The target was an ASCH domain-containing protein from Actinomycetes.

Target sequence: MKALTIRQPWADAIAHQTKRLENRTWKTNYRGLVLIHAAAAPDRTAIVYGPRPDTRSAVIATARISDCHYSDDGRCCGPWGDENVYHWTLTDVSTLPEPVPCKGRLGLWTPAADIVTAVLEQEREAVR

Starting antibody Fv, numbered sequentially along each chain: VH: EVQLQQSGAELVRPGASVKLSCTASGFSITDLDIHWVKQRPEQGLEWIGRIDPRYDDTRYAPKFQDKATITADTSSNTAYLQLSSLTSEDTAVYYCTRTLAINIDALGYWGQGTTLTVSS VL: DIQMTQTTSSLSASLGDRVTISCRASQDIDKDLNWYQQKPDGTVKLLIYYSFFLNSGVPSRFSGSGSGTDYSLTISNLEQEDIATYFCQQSDSTHWTFGGGTKLEIK

The two are predicted to dock like this:
């Protein structure tokens, strides 16, 4: 189980909207489950119209990294892609009923067992 | 009730091909991945691969890349495992499986298995 | 690919015993390890996922533990219905692999 820390509003764009990729300057060969973690600091360059979700320093969703490719012009994956970066595509996005508070880490990181347990407990209750 | 119903036992000659089926009920195969697992007599379980029928996206263990072809027919809610160029090494029970949930990588539901015998 | 090793292929125990089955990965798998039970009739069931998380309907006498490369399944108070072969399996990589299995018999 891996996690990826993402600055708001982009973490919420994955969890609650249509964003299904992450823009990164580095590639990964990892394919599988990833916890979507909202960073402590927001992206201050982002323009947000309307109410801003205030969830920070927490896991807010689960997803899968399905592909990783470099994009010159940013256009291969719809409107969320930046140019001259790697696009990490995401599938199977599932938003947690309750955010799981924790500190983030750089890169694709391994969450502590108590964080994963809290996520899996919510999934068990949702399947019921 | 989630169920995976597999096709009946097969007896085939070396060099032939066979296509095994797995029909799902209680869920749509477009909702989760279908996996296939091999078990030879006196040997353990081997993961063959999986399919995401929504995108017709497959993954195979390296050992099975040139042996197995996994397909799905979403209209009949059925997944298939085709095995080519059969040898005695392909004599096994083959299971189709489904993960427990979209975000849990564990094989929570298993078919009854299909016995394949390759005999000269 | 990640190799999964169950060094004990067969284990004999008495009813009521506490039994531990070991599993080792060739590299750190970050607790992404599952345990399965296969009955003599061929029926396979998921017991434990994420090394310790008990699947629904599995008796509480089953427990799992471990981290890094070393994992174990423990059965407390062994019962007749626990006669089976037990497999570990890693889901940490894109290519899933099983251990060789440990056959549990009642003495």
């Amino acid at each position: 189980m891996k996690a990826l820390t993402i600055r708001q509003p982009w973490a919420d764009a994955i969890a609650h909207q249509t964003k299904r990729l992450e823009n990164r300057t580095w590639k990964t060969n990892y394919r599988g489950l990833v916890l979507i973690h909202a960073a402590a600091a927001p992206d201050r360059t982002a323009i947000v119209y309307g109410p801003r979700p205030d969830t920070r320093s927490a896991v807010i969703a689960t997803a899968r990294i399905s592909d990783c490719h470099y994009s010159d012009d940013g256009r291969c994956c719809g409107p969320w892609g930046d140019e001259n970066v790697y696009h990490w595509t995401l599938t199977d996005v599932s938003t947690l009923p309750e955010p799981v508070p924790c500190k983030g880490r750089l890169g694709l990181w391994t969450p502590a067992a108590d964080i994963v347990t809290a996520v899996l407990e919510q999934e068990r209750e949702a399947v019921r | 009730e989630v169920q995976l119903q597999q096709s009946g036992a097969e007896l085939v000659r070396p060099g032939a091909s066979v296509k095994l089926s797995c029909t799902a009920s209680g869920f749509s195969i477009t909702d989760l991945d279908i996996h296939w697992v091999k078990q030879r007599p006196e040997q353990g379980l081997e993961w063959i691969g999986r399919i995401d029928p929504r995108y017709d996206d497959t993954r195979y263990a390296p050992k099975f890349q040139d042996k197995a072809t996994i397909t799905a027919d979403t209209s009949s809610n059925t997944a298939y495992l085709q095995l080519s160029s059969l040898t005695s090494e392909d004599t096994a029970v083959y299971y189709c499986t489904r993960t427990l949930a979209i975000n849990i990588d564990a094989l929570g539901y298993w078919g009854q298995g299909t016995t394949l015998t390759v005999s000269s | 690919d990640i190799q999964m090793t169950q060094t004990t292929s067969s284990l004999s125990a008495s009813l009521g015993d506490r039994v531990t089955i070991s599993c080792r990965a060739s590299q750190d798998i970050d607790k992404d390890l599952n345990w399965y039970q296969q009955k003599p009739d061929g029926t396979v069931k998921l017991l434990i996922y994420y090394s310790f998380f008990l699947n629904s309907g599995v008796p509480s006498r089953f427990s799992g533990s471990g981290s890094g490369t070393d994992y174990s399944l423990t059965i407390s108070n062994l019962e007749q219905e626990d006669i089976a072969t037990y497999f570990c399996q890693q889901s940490d990589s894109t290519h899933w692999t099983f251990g060789g299995g440990t056959k549990l018999e009642i003495k």

All structures and binding effects described here were predicted by computation, and none was measured experimentally.

## Design 1: light-chain L54Y

The light-chain swap L54Y was predicted to destabilize the complex greatly. In CDR-L2, L54 had hydrogen-bonded through its backbone to target R124. Tyrosine could in principle keep that bond, but the variant could not be placed reliably on the target, so the cause remained unclear. The starting sequence stayed the working design.

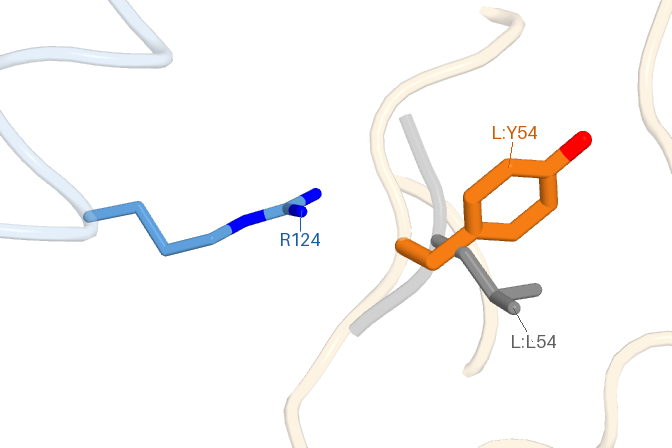
Light-chain L54Y overlaid on the earlier pose near target R124, with the old side chain gray, the new one orange and target residues blue. Only one of the repeated predictions is pictured each time, with dashes for its possible hydrogen bonds; the text follows the consensus of the predictions, so the two can differ.

## Design 2: heavy-chain N103Y

Heavy-chain N103Y, in CDR-H3, was predicted to destabilize the complex severely and was discarded. The asparagine had hydrogen-bonded to target T62 and E123, whereas tyrosine left the binding geometry uncertain. A bulky ring probably could not replace a compact polar group here.

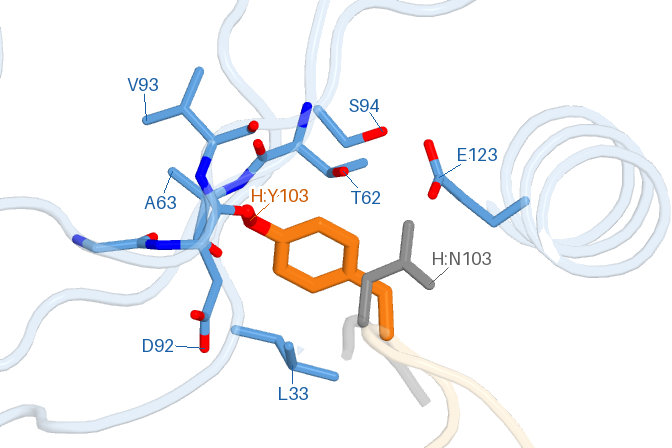
Heavy-chain N103Y among target residues including T62, D92 and E123.

## Design 3: light-chain F53I

With light-chain F53I, the prediction was a large stabilization, and this became the working design. The CDR-L2 phenylalanine had lain against target T117, L120, E121 and R124; isoleucine reached only L120. The binder shifted, bringing heavy-chain L100, A101 and N103 against target R124, E123 and L33, respectively, while losing contacts that included the N103 hydrogen bond to E123. The smaller side chain may have let CDR-H3 settle more favorably.

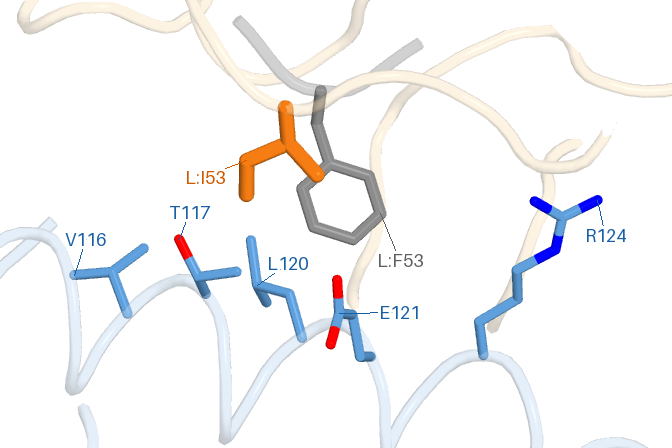
Light-chain F53I beside target T117, L120, E121 and R124.

## Design 4: heavy-chain I102L and light-chain D92Y

Heavy-chain I102L and light-chain D92Y together were predicted to stabilize the complex, and both entered the working design. Like isoleucine, L102 rested against target D92 and hydrogen-bonded through its backbone to R64. In CDR-L3, tyrosine reached target Y30, where aspartate had made no lasting contact. Light-chain D30 also formed a salt bridge with target K2, although light-chain I53 left L120. The added aromatic contact may have helped, but neither swap was tested alone.

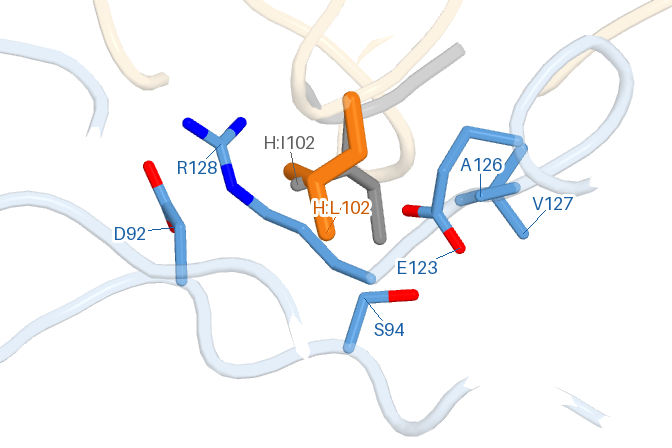
Heavy-chain I102L near target D92, A126, V127 and R128.

## Design 5: heavy-chain D31S

Heavy-chain D31S left the predicted stability essentially unchanged and was not kept. Neither aspartate nor serine at this CDR-H1 position engaged the target consistently, so there was apparently little to lose at this stage.

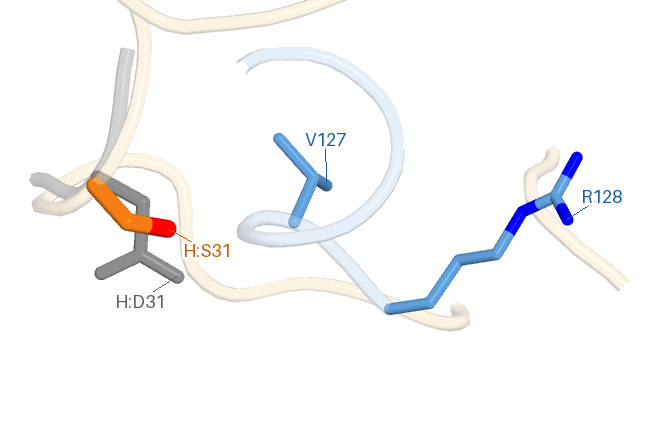
Heavy-chain D31S with target V127 and R128.

## Design 6: heavy-chain D52S/T99K/G108P

The heavy-chain combination D52S/T99K/G108P was predicted to destabilize the complex and was dropped. None of the original residues had held a steady contact, nor did S52 or P108, but K99 brought a positive charge close to target R64. The bridge from light-chain D30 to target K2 disappeared, while heavy-chain Y55 gained a hydrogen bond to target D92. Charge repulsion or a proline-constrained CDR-H3 could have contributed.

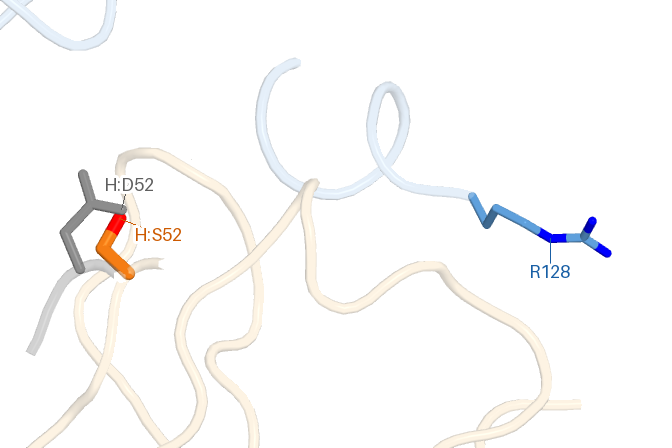
Heavy-chain D52S with target R128.

## Design 7: heavy-chain D56G/T99K and light-chain N55D

Combining heavy-chain D56G/T99K with light-chain N55D was predicted to stabilize the complex, giving a new working design. The replaced residues had made no stable target contacts. Now light-chain D55 formed a salt bridge with target R124, and light-chain I53 met T117 and L120. Heavy-chain G56 stayed out of contact, and the bridge to target K2 was lost.

Heavy-chain K99 again approached target R64, so that repulsion did not by itself rule out a gain. The new salt bridge was a plausible, though unisolated, source of the improvement.

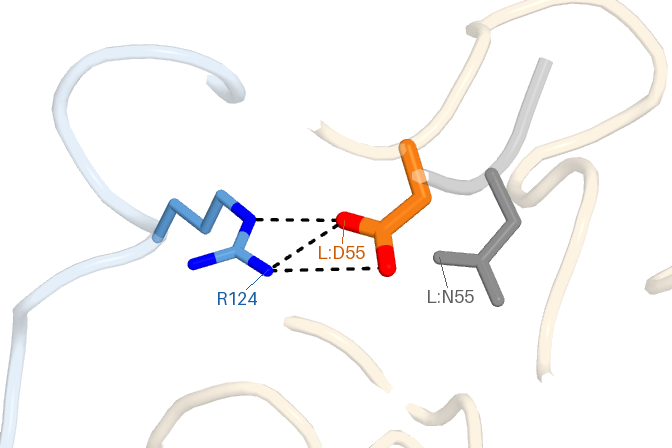
Light-chain N55D beside target R124.

## Design 8: heavy-chain D31N/I104P

A large destabilization was predicted for heavy-chain D31N/I104P, which was set aside. In the working design, D31 now touched target V127 and hydrogen-bonded through its backbone to R128; asparagine merely rested against R128. I104 had nestled against target L120, E123 and R124, but proline met L33 instead. The pose moved, and heavy-chain L102 lost its backbone bond to target R64. Proline, which restricts the backbone and lacks an amide hydrogen, may have reshaped CDR-H3, though D31N could also have contributed.

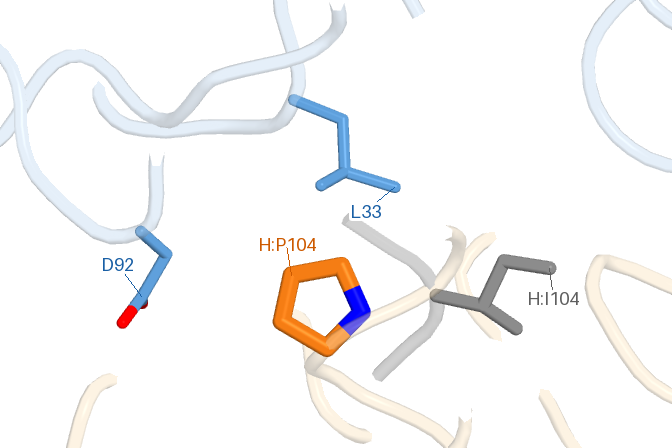
Heavy-chain I104P near target L33 and D92, with the old binder overlaid on the new pose.

## Design 9: heavy-chain D52Y

On its own, heavy-chain D52Y was predicted to destabilize the complex and was not retained. This CDR-H2 aspartate had by now formed a salt bridge with target R128, and tyrosine offered no lasting contact in its place. The lost charge pairing was the likely cost.

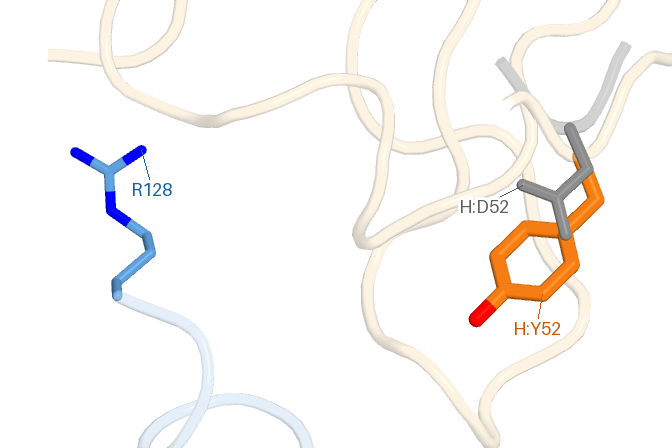
Heavy-chain D52Y beside target R128.

## Design 10: heavy-chain L32E/R54H/Y109D

For heavy-chain L32E/R54H/Y109D, the model predicted a less stable complex, and the working design stood. L32 had leaned on target V127, which glutamate only grazed. Histidine removed the like-charge pairing of R54 with target R128, but also their packing, and D109 lost the tyrosine's faint contact with target R124. Lost nonpolar contact may have outweighed any relief from repulsion.

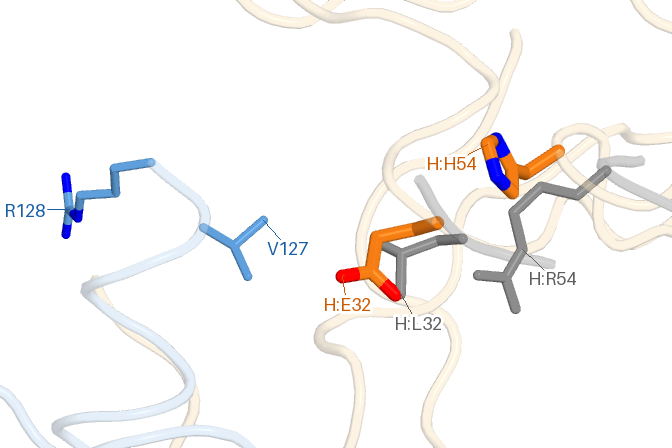
Heavy-chain L32E/R54H near target V127 and R128.

## Design 11: heavy-chain D31T/L100Q

Heavy-chain D31T/L100Q was predicted to destabilize the complex and went no further. Threonine gave up the aspartate's contacts with target V127 and R128. Glutamine still lay against target R124, although its polar amide may have suited the arginine's aliphatic stem less well than leucine did. Either swap could have been responsible.

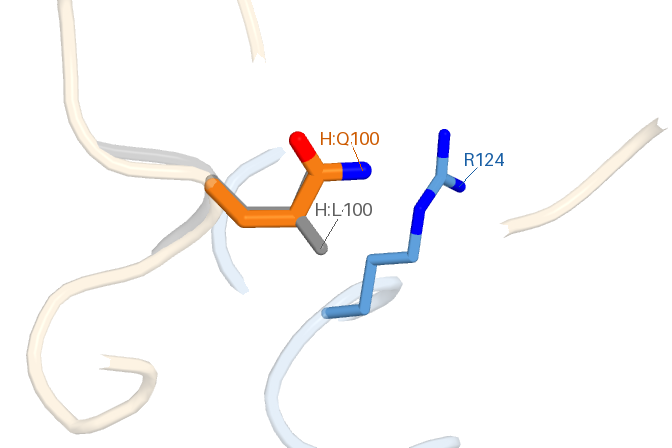
Heavy-chain L100Q beside target R124.

## Design 12: light-chain F52L

The single light-chain swap F52L was expected to destabilize the complex and was not adopted. Phenylalanine had covered A113 on the target helix, whereas leucine only brushed T117. The ring's greater reach probably mattered beside so small a residue as alanine.

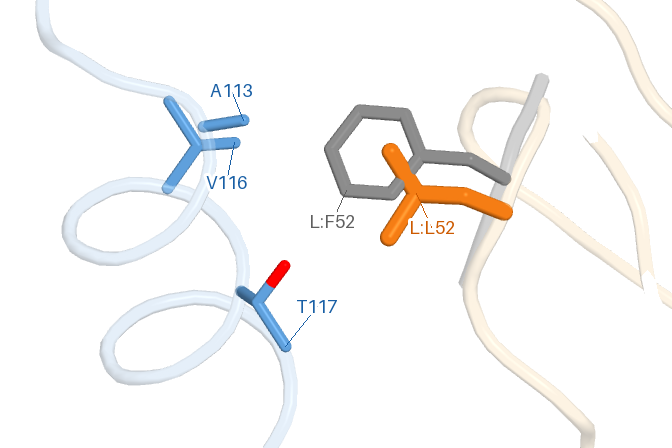
Light-chain F52L near target A113, V116 and T117.

## Design 13: heavy-chain N103Y

Tested in the current working design, heavy-chain N103Y was again predicted to destabilize the complex greatly and was discarded. Asparagine sat against target L33, T62 and E123, hydrogen-bonding to T62, R64 and the D92 backbone, and through its own backbone to E123. Tyrosine kept only the bond to D92 and lay against D92, S94 and E123. Neighboring heavy-chain L102 also lost its hold on target R64 and D92. The ring was apparently too large for this polar network.

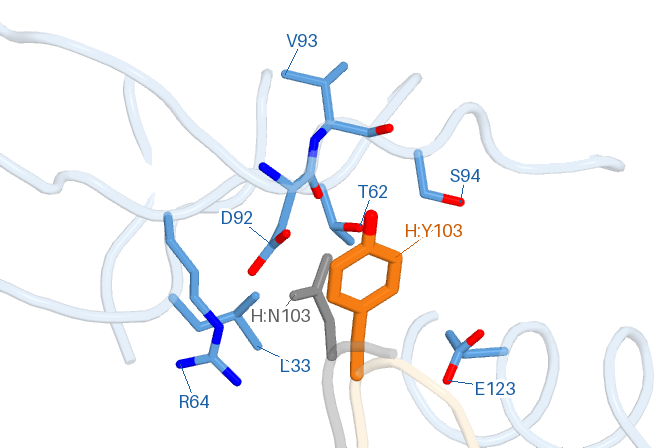
Heavy-chain N103Y among target L33, T62, R64, D92, S94 and E123.

## Design 14: light-chain D55E/S56F

Light-chain D55E/S56F made no appreciable difference to predicted stability and was not carried forward. Glutamate preserved the salt bridge to target R124. Phenylalanine spread across R124, E125 and R128, where serine had only skimmed R124, and heavy-chain Y109 gained a hydrogen bond to R124. Why these additions brought no benefit was not evident from the contacts.

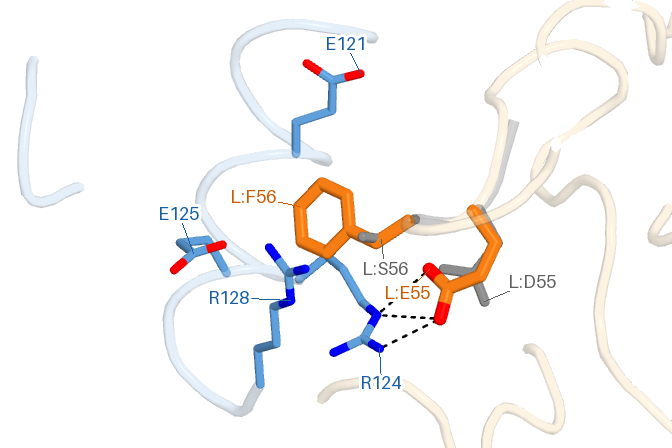
Light-chain D55E/S56F near target E121, R124, E125 and R128.

## Design 15: light-chain Y50L/D55N

Destabilization was predicted for light-chain Y50L/D55N, so neither swap was kept. Y50 had covered target M1, V116 and L120, a hydrophobic patch that leucine scarcely reached. Restoring asparagine at position 55 removed the salt bridge to target R124. Both losses plausibly contributed.

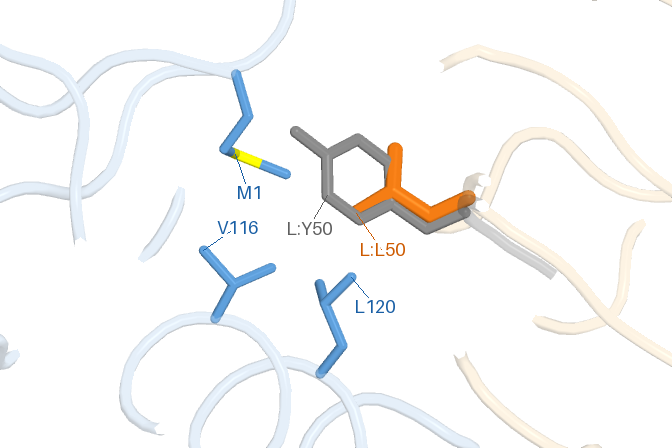
Light-chain Y50L beside target M1, V116 and L120.

## Design 16: heavy-chain L100I and light-chain D30N/Y50F

Heavy-chain L100I with light-chain D30N/Y50F was predicted to destabilize the complex and was not adopted. I100 still met target R124, and F50 still covered M1, V116 and L120. The clearest loss was in CDR-L1, where D30 had hydrogen-bonded to the backbone of target M1 and asparagine made only glancing contact. That loss may have mattered, but the altered branching and missing hydroxyl could not be excluded.

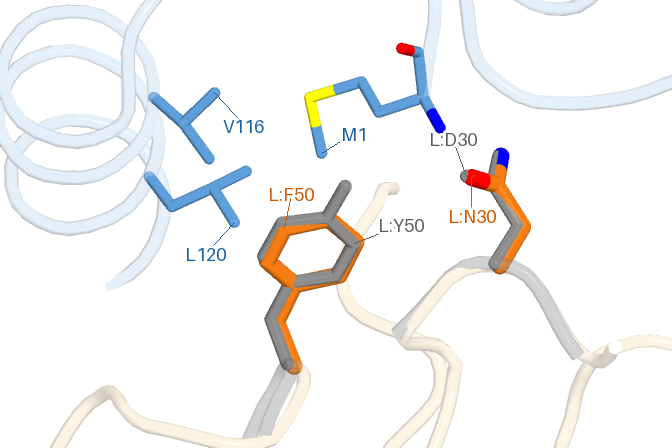
Light-chain D30N/Y50F near target M1, V116 and L120.

## The final design and the target's preferences

Design 7 was the best overall, carrying heavy-chain D56G/T99K/I102L and light-chain F53I/N55D/D92Y. Its interface was modelled with confidence, and its complex was predicted to be far more stable than the starting one.

Final sequence: VH: EVQLQQSGAELVRPGASVKLSCTASGFSITDLDIHWVKQRPEQGLEWIGRIDPRYGDTRYAPKFQDKATITADTSSNTAYLQLSSLTSEDTAVYYCTRKLALNIDALGYWGQGTTLTVSS VL: DIQMTQTTSSLSASLGDRVTISCRASQDIDKDLNWYQQKPDGTVKLLIYYSFILDSGVPSRFSGSGSGTDYSLTISNLEQEDIATYFCQQSYSTHWTFGGGTKLEIK

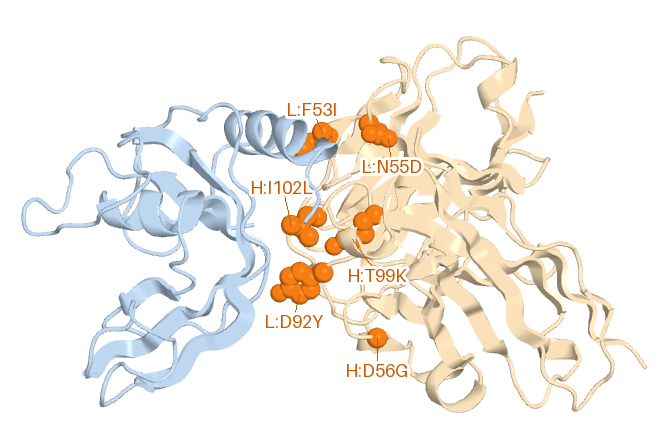
The final complex, with the target pale blue, the binder pale orange and side chains differing from the start as orange spheres.

The predictions favored a CDR-H3 spanning the target's strands and C-terminal helix. Heavy-chain N103 supplied a compact amide for target T62, R64 and D92, flanked by aliphatic L100, L102 and I104, while heavy-chain D105 paired with target R64. Against target M1 and the helix face from A113 to L120, they favored aromatic rings at light-chain positions 50 and 52, but isoleucine over phenylalanine at 53.

Acidic side chains suited the target's C-terminal arginines: light-chain D55, or apparently glutamate, for R124, and heavy-chain D33 and D52 for R128. Heavy-chain D31 and L32 held target V127, and light-chain D30 bonded to M1, although these positions were changed only in combination while making those contacts.

The clearest swaps to avoid were tyrosine at heavy-chain 103, heavy-chain 52 or light-chain 54, and leucine at light-chain 52. Proline in CDR-H3 appeared only in combinations predicted to destabilize the complex, and extra contacts alone did not ensure a predicted gain.